How does a nanobody grip a set of helices whose exposed side chains mix hydrocarbon with amides, hydroxyls and charges? Covering such a surface displaces water, and any polar group that gets buried needs a new partner. The target here is a pentatricopeptide repeat-containing protein from Rotaria, possibly a single domain of it. Every structure and binding outcome below is computed, and none is measured.

Target sequence: MSEEALDLFEQMHLNLNNITYSIVFNACAQLANDRAMKIGKQLLDEMPNNYRNDNTVLNSAIHMLMKFGDVQGAERIFNLIKKKDIITYGAMMKGNFY

Starting nanobody: EVQLVESGGGVVQPGGSLRLSCAASGSLSNISIMAWYRQAPGKQRELVALIVAGVIIISADSVKGRFTISRVNAKDTVYLQMNSLRPEDTALYYCYMLGYGRGILREYWGQGTLVTVSS

Folding the sequences together gives this model.
Amino acid sequence: MSEEALDLFEQMHLNLNNITYSIVFNACAQLANDRAMKIGKQLLDEMPNNYRNDNTVLNSAIHMLMKFGDVQGAERIFNLIKKKDIITYGAMMKGNFY
Amino acid sequence: EVQLVESGGGVVQPGGSLRLSCAASGSLSNISIMAWYRQAPGKQRELVALIVAGVIIISADSVKGRFTISRVNAKDTVYLQMNSLRPEDTALYYCYMLGYGRGILREYWGQGTLVTVSS
Repeated sequence: MSEEALDLFEQMHLNLNNITYSIVFNACAQLANDRAMKIGKQLLDEMPNNYRNDNTVLNSAIHMLMKFGDVQGAERIFNLIKKKDIITYGAMMKGNFY
Repeated sequence: EVQLVESGGGVVQPGGSLRLSCAASGSLSNISIMAWYRQAPGKQRELVALIVAGVIIISADSVKGRFTISRVNAKDTVYLQMNSLRPEDTALYYCYMLGYGRGILREYWGQGTLVTVSS
């Protein structure tokens, strides 16, 4: 997928719900290819702030970023979660020691 | 209750083509995800391709250039065009949608359609 398609995506004002974000992040993590990484990170950057208190969404984002090898990005989200759960810690521990 | 109905599976030789179809039995609105998954014998179900918000398409590397996911505007129908089929594409193919049925956001799965690629 080309950079042109990513530019067109940025011009679209998508209004996705929190459950859709979570499922898309998990899908991008599973695919883990160049396009999935670009789209997944772009969707995370554009995600509305009101979803950034949802552990399900944030745990999915952490999982995605760790699958992409973006440990710094995953750590930033991890540090934002007030009440981390077992899934939160599992998402950071997969393939890495903390 | 909305159900997804798949069709188009069958037996084909290597290098052949199939087109899978999936339609909802009722009305869905605000369909935010349409996807195809597959499960080969003895393996975990894996994502093949998805459409997000009807416009963003992402496919697995294993099918890139060979499989194309598409949808029909204004209808709850999704297709998977499968070209240059290989024996490793043999699997049960599942349709998936995330959307609103009667005001409730729900995941919908098809029952699966079998694709067999063999000489």

Each mutant alters the binder and is compared with the running best, initially the starting design. A change is carried forward only where stated.

What does Y96K, in CDR3, do? The mutant is predicted to bind far worse. Y96 only grazes target I23, yet with lysine no reliable pose emerges. So slight a contact does not explain the loss, though the ring may support the binder's own loop.

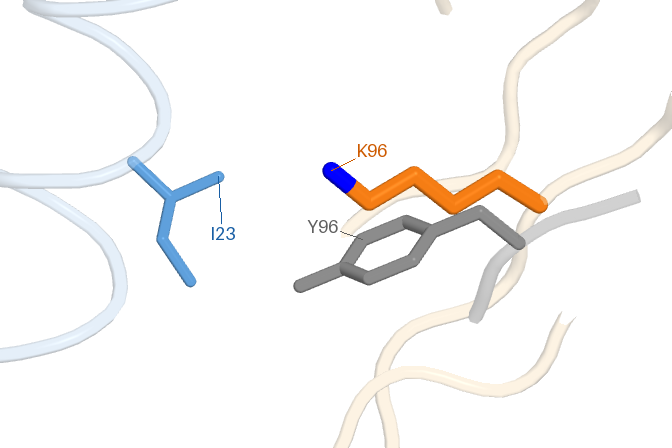
Y96K near target I23, with the old side chain gray, the new one orange and target residues blue. In every panel, a dashed line is a polar contact in that particular model; the text counts only contacts that most of the models share.

How does I33T fare in CDR1? It is predicted to be very damaging. I33 lies against target T20, I23 and V24, whereas the mutant cannot be placed with confidence. Threonine keeps the branched shape but is smaller and polar, probably a poor match for this largely nonpolar patch.

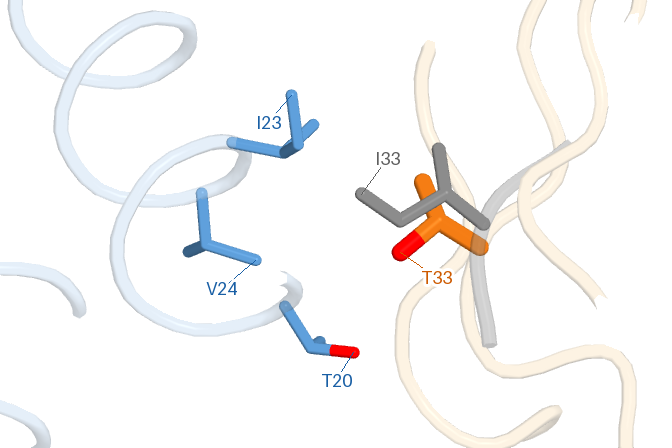
I33T with target T20, I23 and V24.

What follows from I58D, in CDR2? Predicted binding is much worse. I58 nestles among target L31, A36 and I39, and aspartate leaves no dependable pose. A carboxylate there would presumably shed water and gain little from its hydrocarbon neighbours.

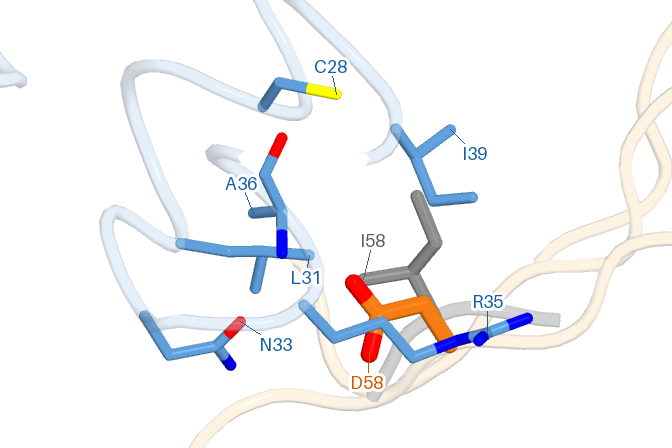
I58D laid onto the earlier pose, with target residues including L31, A36 and I39.

What is the effect of I33L, in CDR1? This mutant is predicted to bind worse. Where isoleucine fits against target T20, I23 and V24, leucine merely brushes the latter two. The side chains are isomers, so shape appears to matter here as well as hydrophobicity.

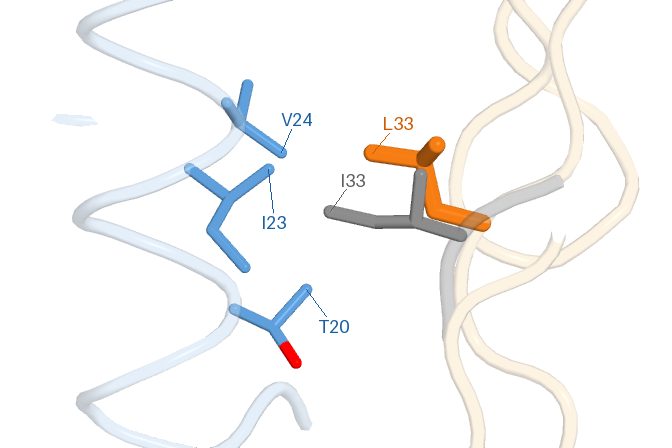
I33L with target T20, I23 and V24.

How does I56Y, in CDR2, compare? It is predicted to bind better and becomes the running best. I56 touches target I39; tyrosine keeps that contact, reaches target L43 and hydrogen bonds to target Q42. Binder I58 also gains contact with target R35. A long ring with a polar tip seems to suit this boundary between nonpolar and polar surface.

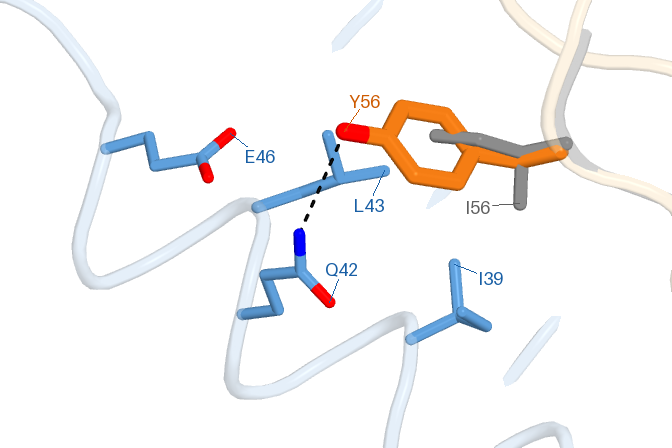
I56Y with target I39, Q42, L43 and E46, the old binder laid onto the new pose.

What happens with Y100H, in CDR3? The change is predicted to be severely damaging. Y100 only skims target N17, while histidine holds no lasting contact and the binder shifts position. Tyrosine may help set the pose, but its faint contact does not account for so large an effect.

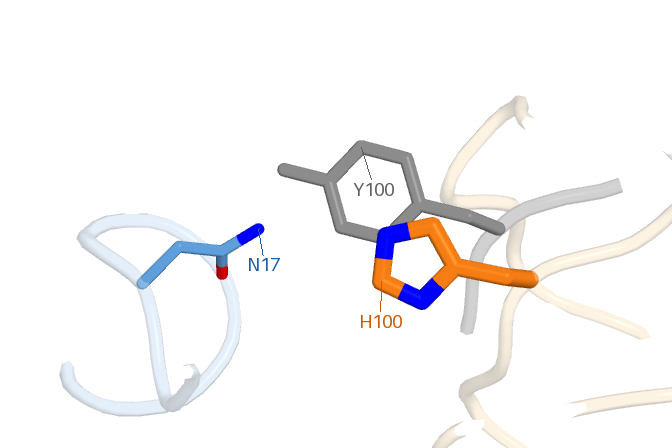
Y100H near target N17.

And V52T, in CDR2? The mutant is predicted to bind worse. Valine rests on target V24, which threonine hardly reaches. Binder I58 trades target R35 and A36 for A27 and C28, and binder Y56 gains a hydrogen bond to target E46. Replacing a methyl with a hydroxyl probably weakens a nonpolar contact by more than these adjustments repay.

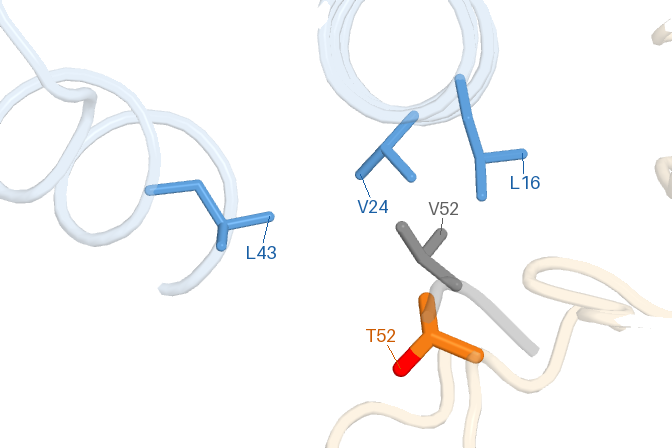
V52T with target L16, V24 and L43.

What comes of Y96L, in CDR3? It is predicted to bind far worse. Tyrosine's light touch on target I23 gives way to a complex with no trustworthy pose. Since neither lysine nor leucine substitutes, the aromatic ring may have a structural role that the target contacts do not reveal.

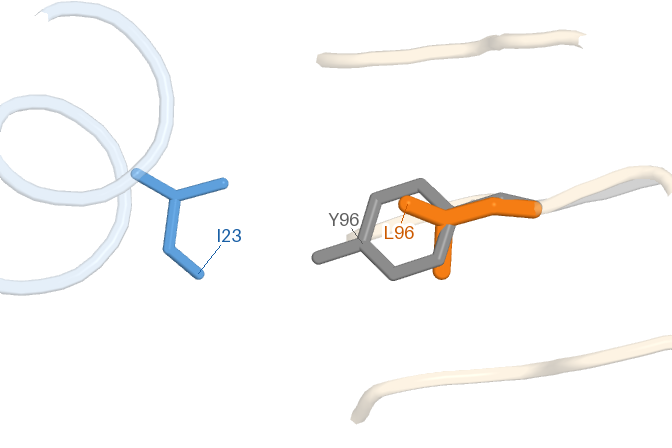
Y96L near target I23.

How does S59Q, in CDR2, turn out? It is predicted to be tolerated, with binding about the same, and is not kept. Both residues hydrogen bond to target N33 through their backbone, which likely explains why the side chain makes little difference.

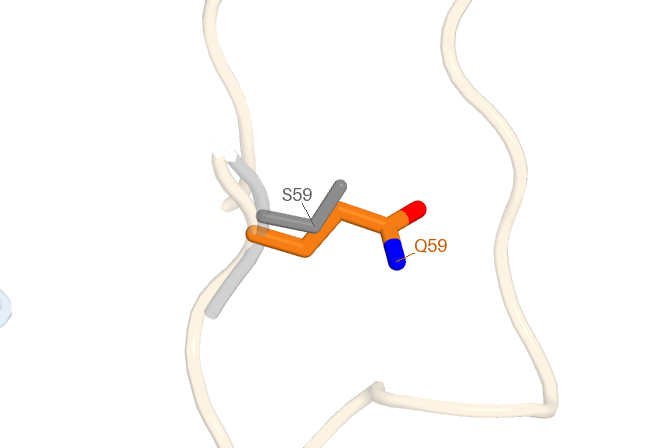
S59Q, with no target residue close enough to be drawn.

What does N30I do in CDR1? It is predicted to be highly damaging. Binder N30 has no consistent target contact, yet the mutant lacks a convincing pose. The contacts offer no explanation; perhaps asparagine supports a loop conformation that isoleucine disfavors.

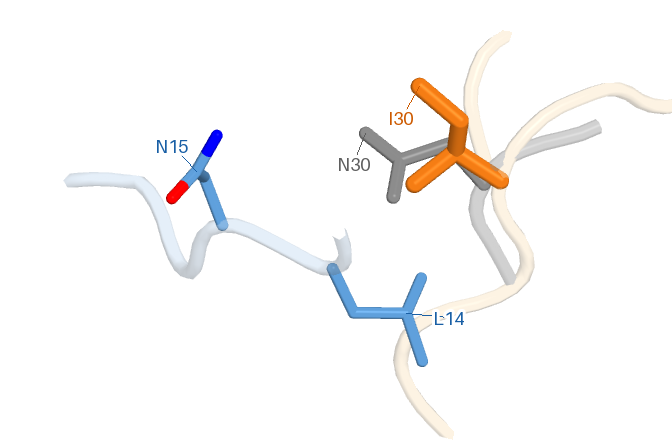
N30I laid onto the earlier pose, near target L14 and N15.

What about L98E, in CDR3? Binding is predicted to be much worse. Leucine covers target T20 and I23, and with glutamate the binder finds no reliable placement. The likely cost is burying a charge against an uncharged stretch of helix.

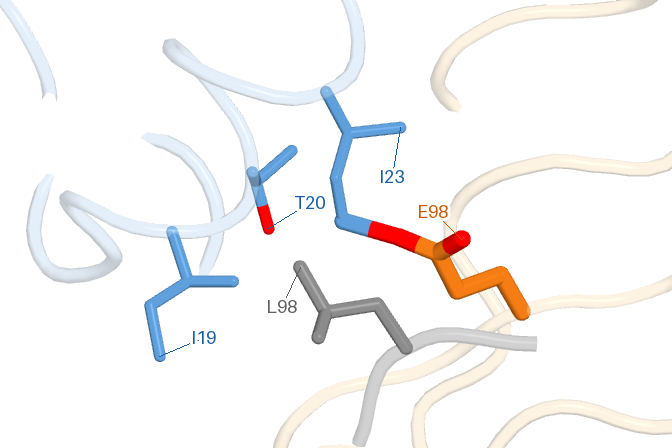
L98E with target I19, T20 and I23.

Where does A53Y, in CDR2, lead? It is predicted to be advantageous and joins I56Y in the running best. Alanine scarcely reaches target L14 and L16, whereas tyrosine lies on target T20 and hydrogen bonds to target N17. Elsewhere, binder S32 meets target L16, binder Y56 hydrogen bonds to target E46, and binder Y100 to the backbone of target M12. The larger residue seems to settle all three loops onto the site.

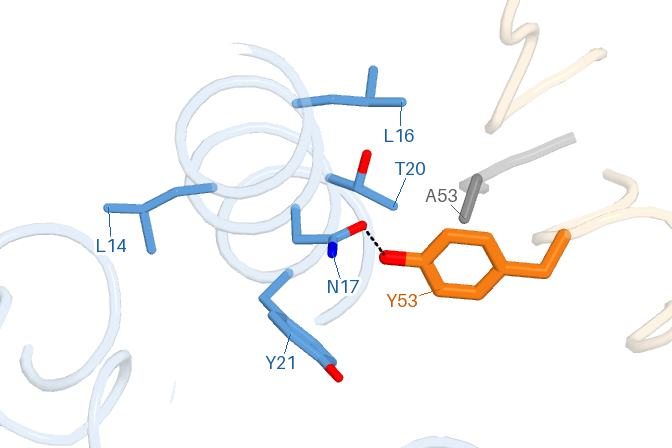
A53Y with target L14, L16, N17, T20 and Y21.

What does Y100H do with binder Y53 now present? Again the mutant is predicted to bind far worse. Y100 here leans on target M12 and hydrogen bonds to its backbone, while histidine just grazes target L16. Binder Y53 and Y56 lose their hydrogen bonds, and binder S32 parts from target L16. Histidine may lack the necessary reach, but it was also damaging before the M12 bond existed, suggesting a wider role for tyrosine in positioning the binder.

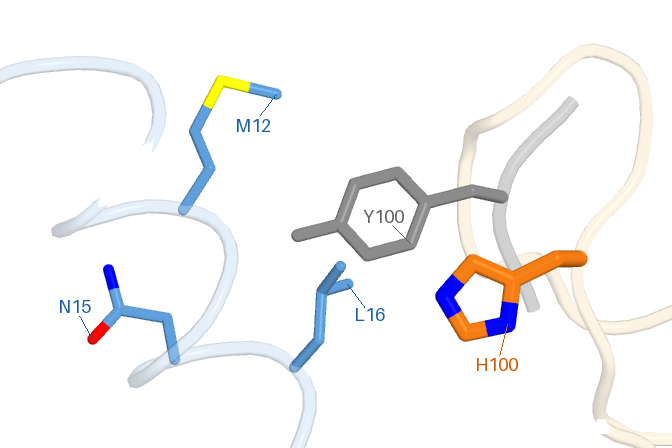
Y100H with target M12, N15 and L16.

How does L105P fare in CDR3? It is predicted to bind worse. Proline contacts target N15, L16 and I19, just as leucine does. Binder Y100 gains contact with target L16 and a hydrogen bond to the backbone of target H13, while binder S32 loses target L16. These shifts do not clearly explain the result; proline may constrain the loop unfavorably.

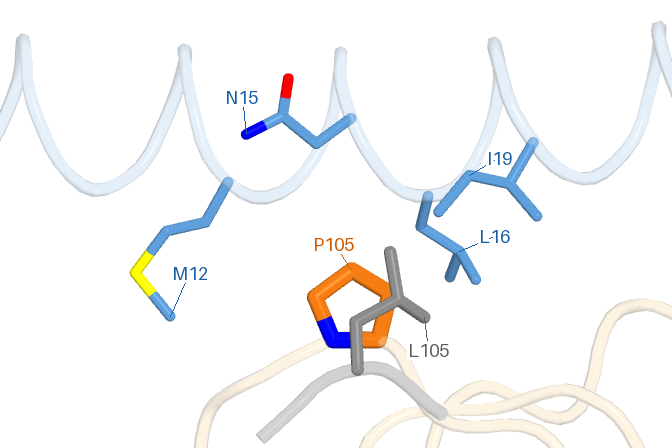
L105P with target M12, N15, L16 and I19.

What results from L98R, in CDR3? The change is predicted to be very damaging. In the running best, leucine sits against target L16, I19 and T20; arginine yields no credible pose. With both charges faring badly, this position appears to need a nonpolar side chain.

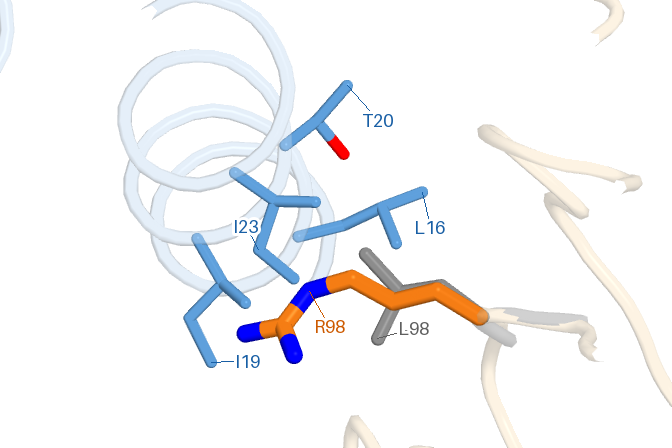
L98R laid onto the earlier pose, with target L16, I19, T20 and I23.

What is the effect of Y53F, in CDR2? The mutant is predicted to bind much worse. Phenylalanine still touches target T20 and adds target L43, but cannot hydrogen bond to target N17. Binder S32 loses its contact with target L16 and its hydrogen bond to target T20, and binder Y56 loses its bond to target E46. Only a hydroxyl is removed, so that group probably anchors the wider arrangement.

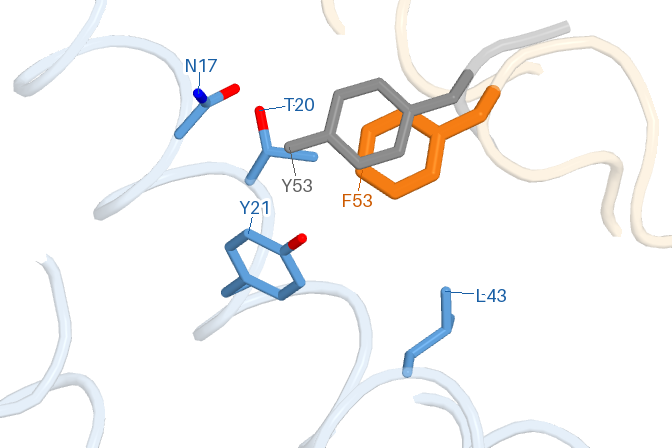
Y53F with target N17, T20, Y21 and L43.

The best design overall is A53Y/I56Y. It is predicted to bind far better than the start, with moderate confidence in the modelled interface.

Final nanobody: EVQLVESGGGVVQPGGSLRLSCAASGSLSNISIMAWYRQAPGKQRELVALIVYGVYIISADSVKGRFTISRVNAKDTVYLQMNSLRPEDTALYYCYMLGYGRGILREYWGQGTLVTVSS

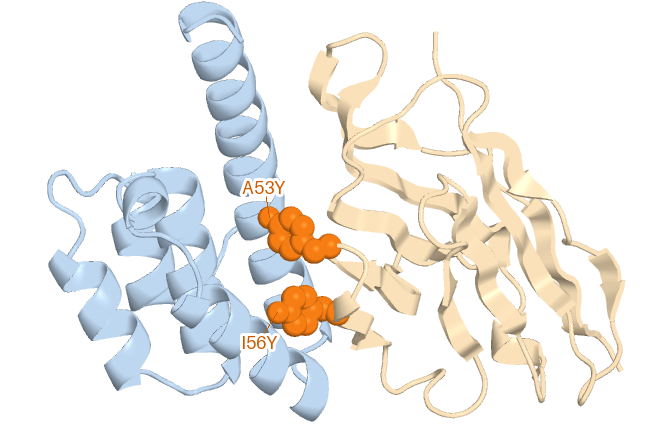
The final complex, target pale blue and binder pale orange, with the A53Y/I56Y side chains as orange spheres.

For this target, the predictions favor a nonpolar core bordered by tyrosines. Binder I33, V52 and L98 cover target L16, I19, T20, I23 and V24, with binder L105 alongside, while binder L47 and I58 cover target A27, L31, A36 and I39. Around them, binder Y53, Y56 and Y100 combine packing with hydrogen bonds to target N17, E46 and the M12 backbone, respectively. Binder S32 and D61 and the backbone at positions 57 and 59 add further hydrogen bonds, and position 59 accepts glutamine as well as serine.

In the binder, the predictions argue against charge at 58 or 98, threonine at 33 or 52, leucine at 33, proline at 105, and swapping tyrosine for phenylalanine at 53 or histidine at 100. They also favor keeping N30 and Y96, even though these residues make little or no contact with the target.